A phenylalanine on a strand of the target, an ArsR family transcriptional regulator from Pasteurella, meets this minibinder in two ways: its backbone pairs with a binder strand, and its ring lies against nonpolar binder side chains.

Target sequence: MGKTAQDRRLSVKRKRQDEFSRSVNGATFTPFRHDLARSEEFKNLSPTAVKVFTILLGKYNGKNNGDLSAPLNQSKEVFNLSDKSLQKGINELIKYKFIELTRQGGKNQCNLYALTCLPINSLRSKIDLIPSQRPSDKWKKAN

Starting binder: GIYEHEADNPADAIQIAADILEELFGPDPSLYMVISLDKDEDNQDVLLVKMPNGSILRFDLKDGQ

Here is the predicted structure of the unmutated complex.
């Protein structure tokens, strides 16, 4: 009747299922615009870029568009991607204007981004960001 | 209820979910999906989509590598 490795695995697995159920009911969901999902611009993104985009959208809390991050030390745990794949996805999203750089990182700072499908939020410590009531929607090609 | 699906990656799952949303609720441009990309008990990626009627679409993603 002693504890075994199997017993510990079963306990961890049950705890994760409980957390998953609470997450589904706990409103960790984020709105995803229907026009975005249906657009040719979005459909042309690589699966890696869409994964990165979707995770960045999941970091949005209604107040932090312009403060979103994708640091490489989160590549495995948060993005389930290699460092290279994460960087490649970020570069693709910037290239097609689904995100934009709002702060360039440095020695002790990561890059910060804004999603162009959402309004820019007011950030008290970031005076060079202009808050907006509407998305820029720069991801849409003018053609 | 929770309705299970399979998809190769989040991009495919999002397109399937968008088709289902439009089929069930029409092409209203004010509609949106409510999504979460999460991990299951085996650390595999799962896309969850909450529909306006409260139903959850769960997409088990095959391309977790």
């Amino acid at each position: 009747m002693g504890k075994t490795a199997q017993d510990r695995r079963l306990s961890v697995k049950r705890k994760r299922q409980d957390e998953f159920s609470r997450s589904v009911n706990g409103a960790t969901f984020t709105p995803f615009r229907h026009d975005l999902a249906r657009s040719e611009e979005f459909k042309n993104l690589s699966p890696t870029a869409v994964k990165v985009f979707t995770i960045l959208l999941g970091k949005y809390n209604g107040k932090n568009n312009g403060d979103l991050s994708a640091p490489l030390n989160q590549s495995k745990e948060v993005f389930n991607l290699s460092d290279k794949s994460l960087q490649k996805g970020i570069n693709e999203l910037i290239k097609y204007k689904f995100i934009e750089l709002t702060r360039q990182g440095g020695k002790n700072q990561c890059n910060l981004y804004a999603l162009t499908c959402l309004p820019i939020n007011s950030l008290r410590s970031k005076i060079d960001l202009i808050p907006s009531q509407r998305p820029s929607d720069k991801w849409k090609k003018a053609n | 209820g929770i309705y299970e699906h399979e998809a190769d990656n989040p991009a495919d799952a999002i397109q399937i979910a968008a088709d289902i949303l439009e089929e069930l609720f029409g092409p209203d441009p004010s509609l949106y999906m409510v999504i979460s990309l999460d991990k299951d008990e085996d650390n595999q990626d799962v896309l969850l989509v909450k529909m306006p009627n409260g139903s959850i679409l769960r997409f088990d993603l095959k391309d977790g590598q």

That phenylalanine is target F32. All structures and binding changes here are computed, and none is confirmed by measurement. Each candidate makes its swaps in the template, the best binder so far.

## Candidate 1: K39Y

Binder K39, on strand 2, grazes target E77 and N80. Does binding go down after K39Y?

Prediction: Yes, it goes down sharply. The variant has no reliable bound structure, so we can only suspect that a neutral ring suits this polar spot less than a flexible, positive lysine.

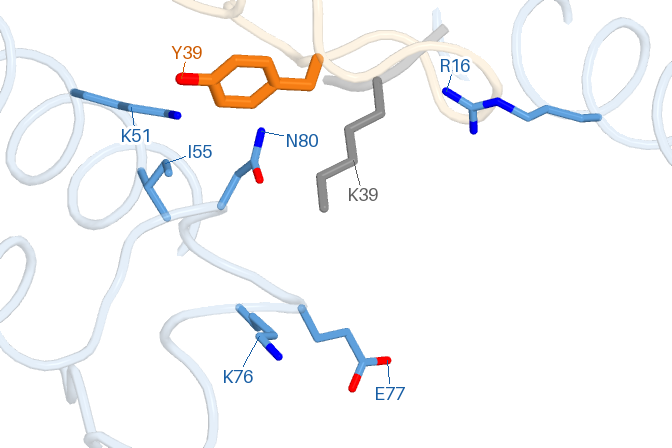
K39Y overlaid on the template's pose near target E77 and N80, with the old side chain gray, the new one orange and target residues blue. Dashes in these pictures mark polar contacts in a single prediction; the discussion ignores those that don't recur across predictions.

## Candidate 2: K39W+I56V

Binder K39 again starts with a light touch on target E77 and N80, while binder I56, on strand 4, has no lasting contact. Should K39W+I56V keep, gain or lose binding?

Prediction: Likely to lose a great deal. No convincing complex forms. A second ring at position 39 suggests the same mismatch, though I56V may contribute.

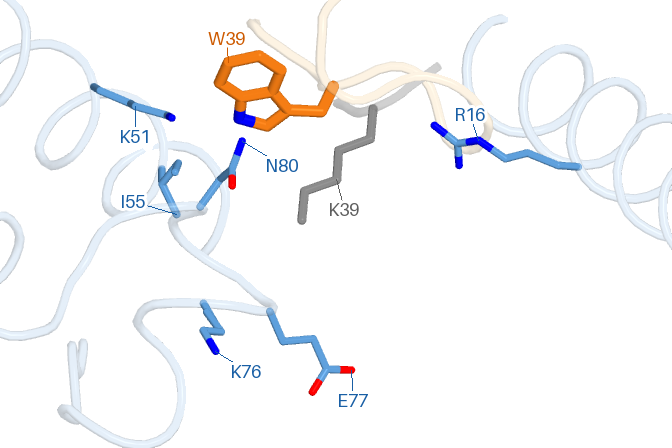
K39W overlaid on the template's pose near target K76, E77 and N80.

## Candidate 3: L47T

Binder L47, on strand 3, just brushes target T54. How would you describe the impact of L47T?

Prediction: Strongly negative, most likely. The binder's placement becomes uncertain. So faint a contact cannot explain that, and perhaps leucine supports the binder's own core.

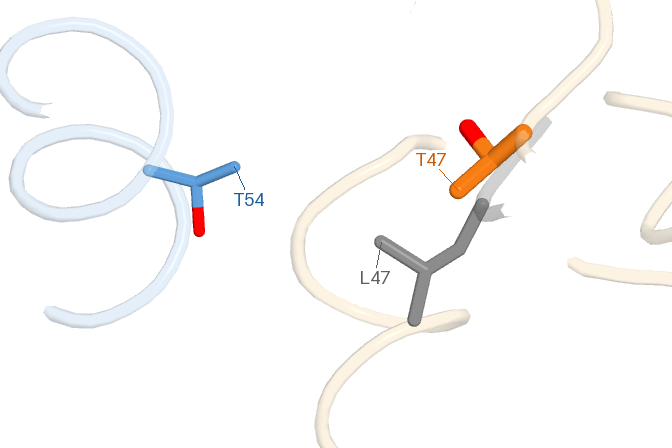
L47T beside target T54.

## Candidate 4: A11L+I35R

Binder A11, on helix 1, rests against target V50. Binder I35, on strand 2, pairs backbones with target T30 and touches F32. What does A11L+I35R do to complex formation?

Prediction: It is heavily disfavoured, with no dependable pose. Leucine may crowd a small space, or arginine may bury a charge beside the target's ring.

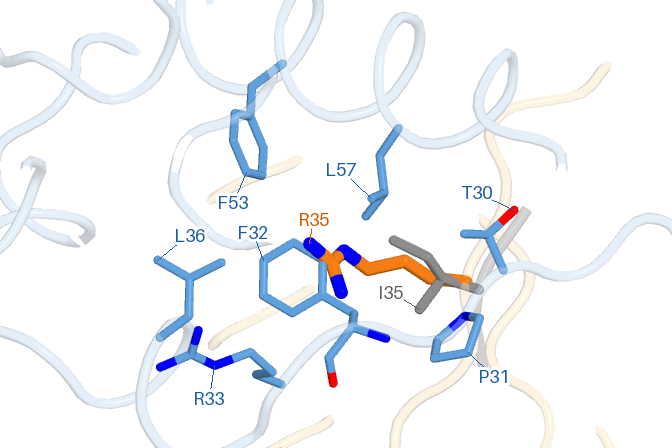
I35R overlaid on the template's pose near target T30, F32 and L57.

## Candidate 5: I14V+L48I

Binder I14, on helix 1, contacts target F32 and F42, and binder L48, on strand 3, meets target F20 and F29. Does I14V+L48I bind better or worse than the template?

Prediction: Far worse, and no clear binding mode emerges. Both swaps stay hydrophobic, so size or branching probably matters at one or both positions.

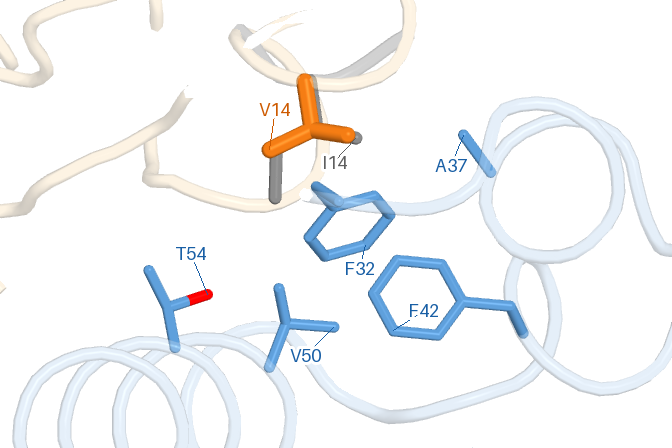
I14V overlaid on the template's pose near target F32 and F42.

## Candidate 6: E41P

Binder E41 sits in a loop without a consistent target partner. How does E41P affect the thermodynamic favourability of binding?

Prediction: It falls steeply, leaving no trustworthy pose. The contacts offer no explanation, but proline restricts the backbone and may distort the loop.

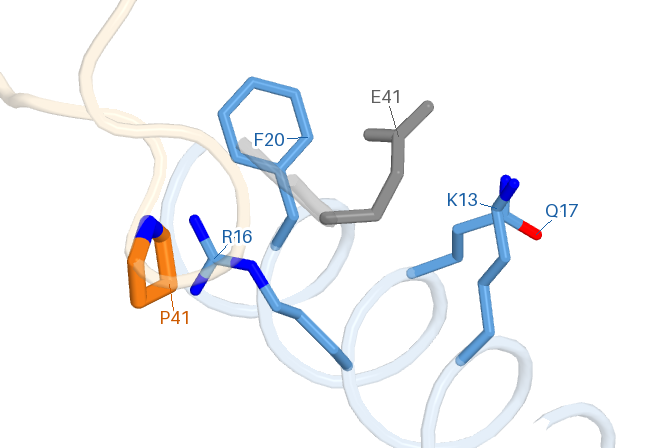
E41P overlaid on the template's pose near target R16, Q17 and F20.

## Candidate 7: L31T

Binder L31, in the loop before strand 2, only skims target H34. Does binding drop after L31T?

Prediction: No, it rises, and this candidate becomes the template. Binder T31 makes a backbone-to-backbone hydrogen bond with target H34, extending the neighbouring strand pairing. That bond needs no threonine side chain, so any help is probably indirect, through the loop's position.

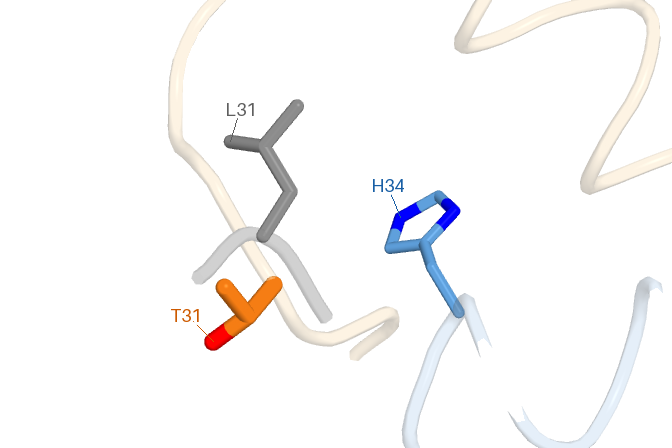
L31T beside target H34.

## Candidate 8: L21H

Binder L21, on helix 1, has no persistent target contact in this template. Would you expect L21H to keep, gain or lose binding?

Prediction: Likely to lose binding. Binder H21 touches and hydrogen-bonds to target H34, but binder K39 loses a hydrogen bond it had made to the backbone of target E77. The new bond may not repay that loss, or the removal of a nonpolar helix residue.

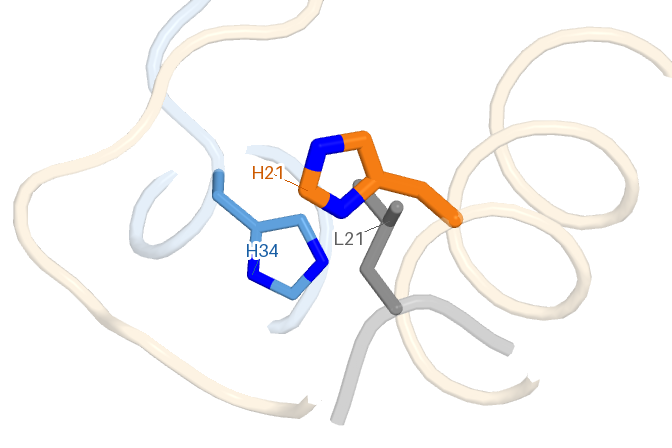
L21H beside target H34.

## Candidate 9: Q15D

Binder Q15, on helix 1, hydrogen-bonds to the backbone of target A37 and leans on K43. What is the impact of Q15D?

Prediction: Very negative, most likely, with no credible complex. Aspartate might seem suited to a nearby lysine, but it is shorter than glutamine and lacks the amide donor, which probably costs the hydrogen bond.

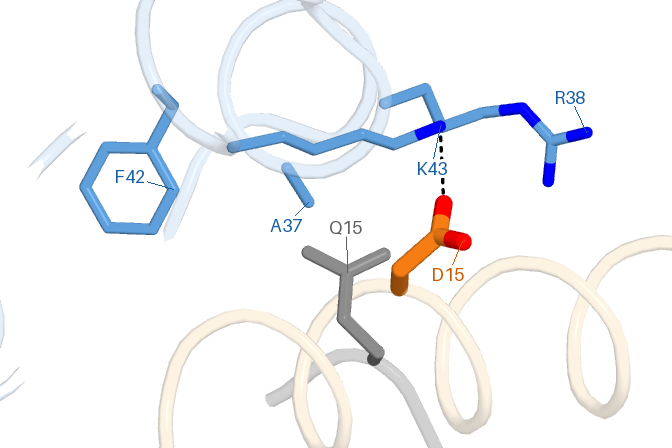
Q15D among target A37, R38, F42 and K43.

## Candidate 10: V34M+K39Y

On strand 2, binder V34 touches target F29, while binder K39 bonds to the backbone of target E77 and contacts N80. How does complex formation respond to V34M+K39Y?

Prediction: It is strongly disfavoured, and the pose is unresolved. K39Y fares as badly alone, making it the likelier cause.

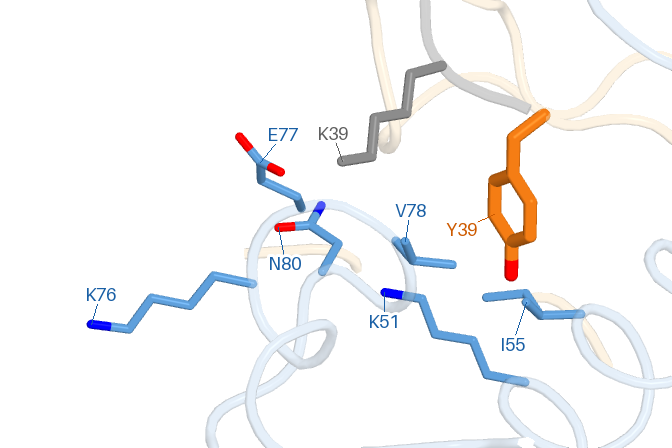
K39Y overlaid on the template's pose near target E77, V78 and N80.

## Candidate 11: N9A+D38S

Binder N9, just before helix 1, sits against target P47, and binder D38, on strand 2, scarcely reaches target A27. Is N9A+D38S a better or worse binder than the template?

Prediction: Much worse, with no reliable placement. Asparagine often caps the start of a helix, which alanine cannot do, but the two swaps' effects cannot be separated here.

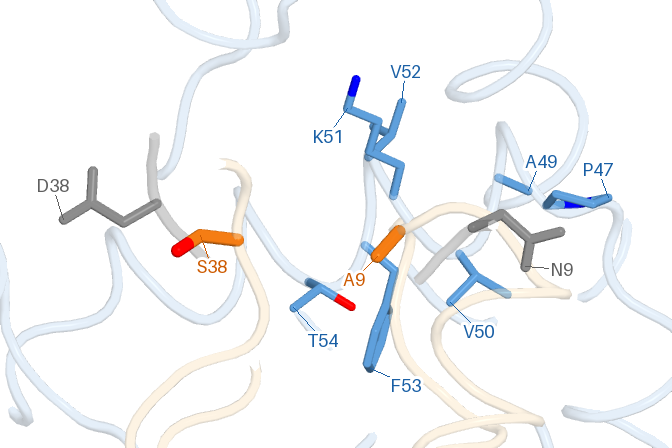
N9A+D38S overlaid on the template's pose, with target P47, V50 and K51.

## Candidate 12: V34M

Binder V34 lies on the paired strand, against target F29. What happens to the favourability of binding with V34M alone?

Prediction: It goes up, and V34M joins L31T in the template. Binder M34 keeps target F29 and also reaches T30 and P31. The longer, flexible side chain plausibly covers more of the target strand. This also strengthens the case against K39Y in candidate 10.

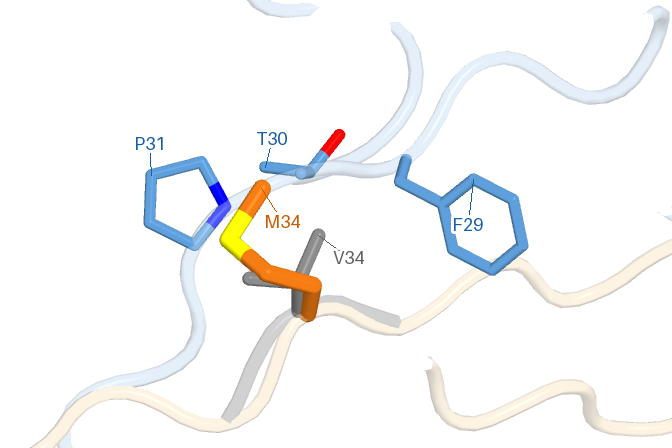
V34M beside target F29, T30 and P31.

## Candidate 13: Y32E

Binder Y32, on strand 2, lies across target P31, F32 and R33. Does binding fall after Y32E?

Prediction: No, it stays about level, and the template keeps Y32. Glutamate makes only glancing contact with those residues, and binder T31 loses its backbone bond to target H34. Attraction to target R33 might compensate, although no salt bridge appears.

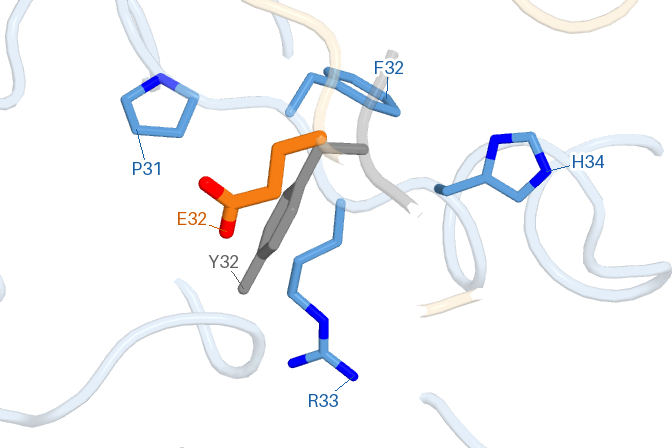
Y32E beside target P31, F32, R33 and H34.

## Candidate 14: M33E

Binder M33, on strand 2, both pairs backbones with target F32 and presses against it. Will M33E keep, gain or lose binding?

Prediction: Likely to lose heavily. No well-defined complex remains. Glutamate could make the same backbone bond, so the probable cost is a charge drawn out of water onto a nonpolar surface.

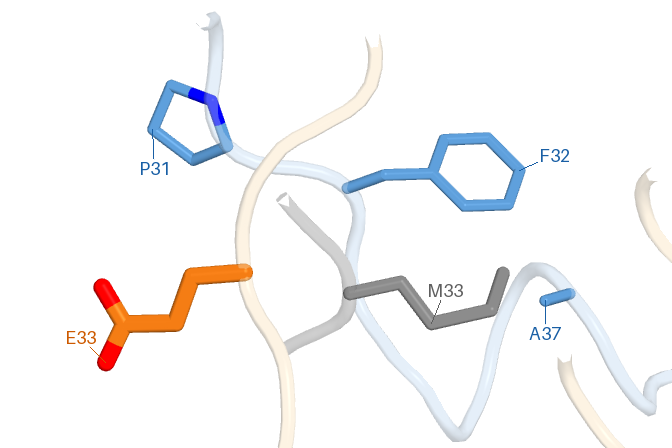
M33E near target P31, F32 and A37.

## Candidate 15: L37R+L48D

Binder L37, on strand 2, nestles against target T54 and I55, while binder L48, on strand 3, now meets target S23 and F29. How would you judge the impact of L37R+L48D?

Prediction: Severely negative, most likely, without a dependable pose. Each swap puts a charge where leucine provides nonpolar packing, and either could be responsible.

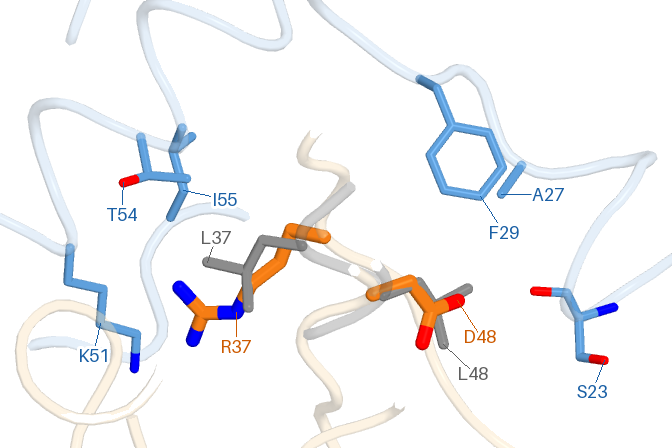
L37R+L48D overlaid on the template's pose near target S23, F29, T54 and I55.

## Candidate 16: N9V

Binder N9 still touches target P47 from the loop leading into helix 1. What do you predict for complex formation with N9V?

Prediction: It is greatly disfavoured, and the binder finds no convincing position. Like alanine in candidate 11, valine lacks a polar group to cap the helix, which could account for both results.

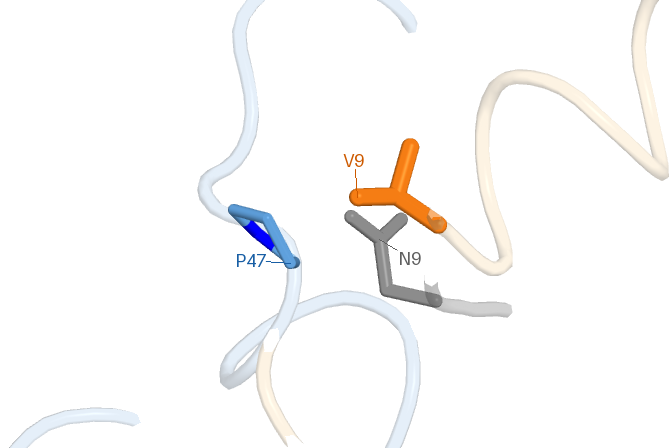
N9V beside target P47.

## Candidate 17: Y32V+L48V

In the binder's sheet, Y32 covers target P31, F32 and R33, and L48 contacts target S23 and F29. Does Y32V+L48V bind better or worse than the template?

Prediction: Worse; binding drops. Binder V32 keeps target F32 and R33 but loses P31, and binder V48 touches target F20, V24 and F29. Elsewhere, binder E4 gains a salt bridge to target R16, binder D28 a backbone hydrogen bond to target H34, and binder I35 a contact with target L57. These gains leave the drop unexplained, though the shorter valines may fit less snugly.

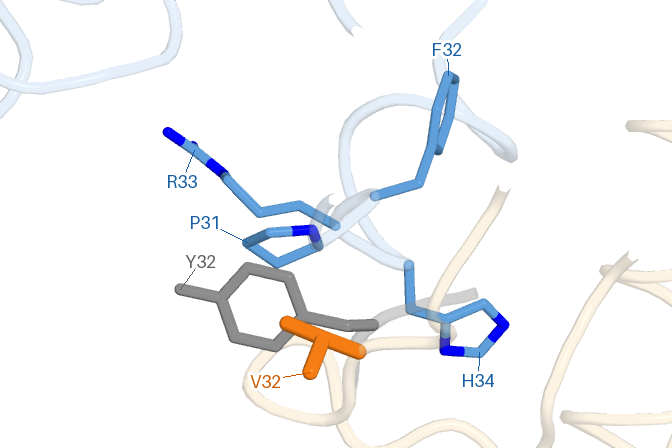
Y32V beside target P31, F32, R33 and H34.

## Candidate 18: T31L+L57E

Binder loop residue T31 shares a backbone hydrogen bond with target H34, and binder L57, on strand 4, has no regular target partner. How is the favourability of binding affected by T31L+L57E?

Prediction: It goes up, and both swaps enter the template. The restored L31 keeps the backbone bond, and binder E57 forms a salt bridge with target R14. On strand 1, binder I2 now touches and pairs backbones with target Q17, and binder Y3 meets target R14, while binder Y32 lets go of target R33. The new acid may anchor this basic target loop, but L57E is not tested alone.

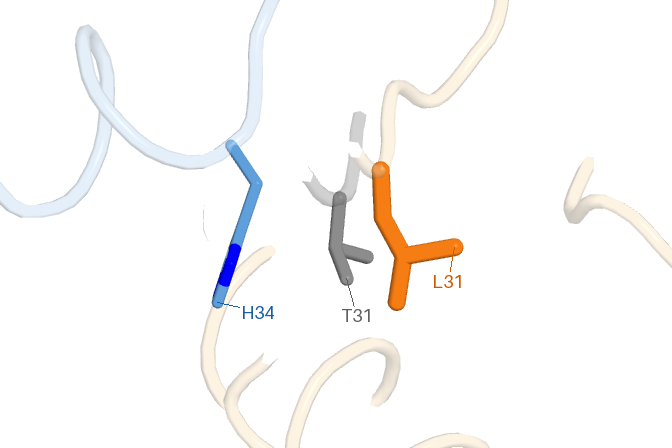
T31L beside target H34.

## Candidate 19: E22L

Binder E22, on helix 1, touches target H34 and forms a salt bridge with R38. Does binding go down after E22L?

Prediction: Yes, it goes down, so the template keeps E22. Leucine still touches target H34 but cannot make the salt bridge, which is the likely cost. Binder R58 also comes close to target R22, possibly adding repulsion.

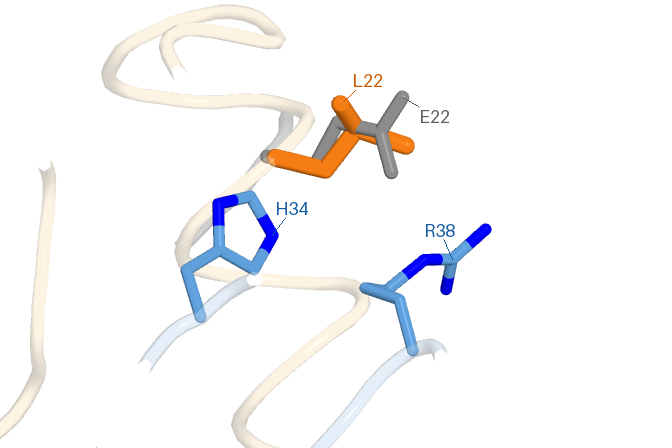
E22L beside target H34 and R38.

## The resulting design

The best design is candidate 18, predicted to bind far better than the start. With position 31 back to leucine, it differs from the start only by V34M+L57E.

Final binder: GIYEHEADNPADAIQIAADILEELFGPDPSLYMMISLDKDEDNQDVLLVKMPNGSIERFDLKDGQ

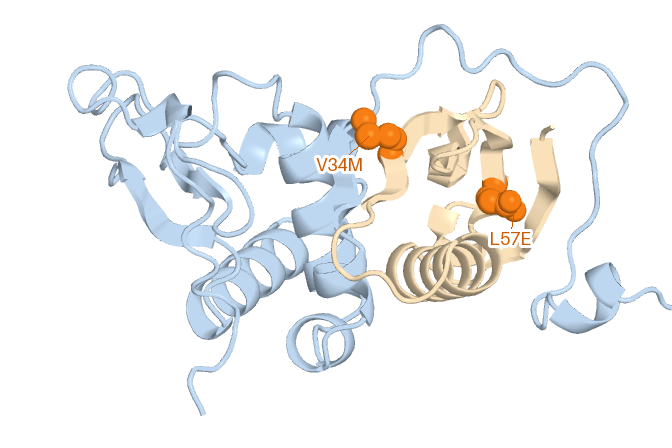
The final complex, with the target pale blue, the binder pale orange and the side chains changed by V34M+L57E as orange spheres.

## What this target wants

The predictions favour a binder whose backbone pairs with target T30, F32 and H34, with nonpolar side chains around that seam. Binder I14, M33 and I35 gather around target F32, a long M34 spans target F29 to P31, and binder L37 and L48 cover adjoining hydrophobic patches. Binder position 32 is more tolerant, accepting glutamate.

Around this centre, they favour specific polar side chains on the binder: asparagine at 9, a hydrogen-bonding glutamine at 15, and acids at 22 and 57 facing target R38 and R14. In the best model, binder strand 1 also pairs with the target's basic loop at K15 and Q17.

They disfavour charges in the nonpolar centre, rings at binder position 39 and proline at 41. Variants that shorten or reshape binder I14, L47 or L48 also fare poorly, and added contacts alone do not ensure better predicted binding.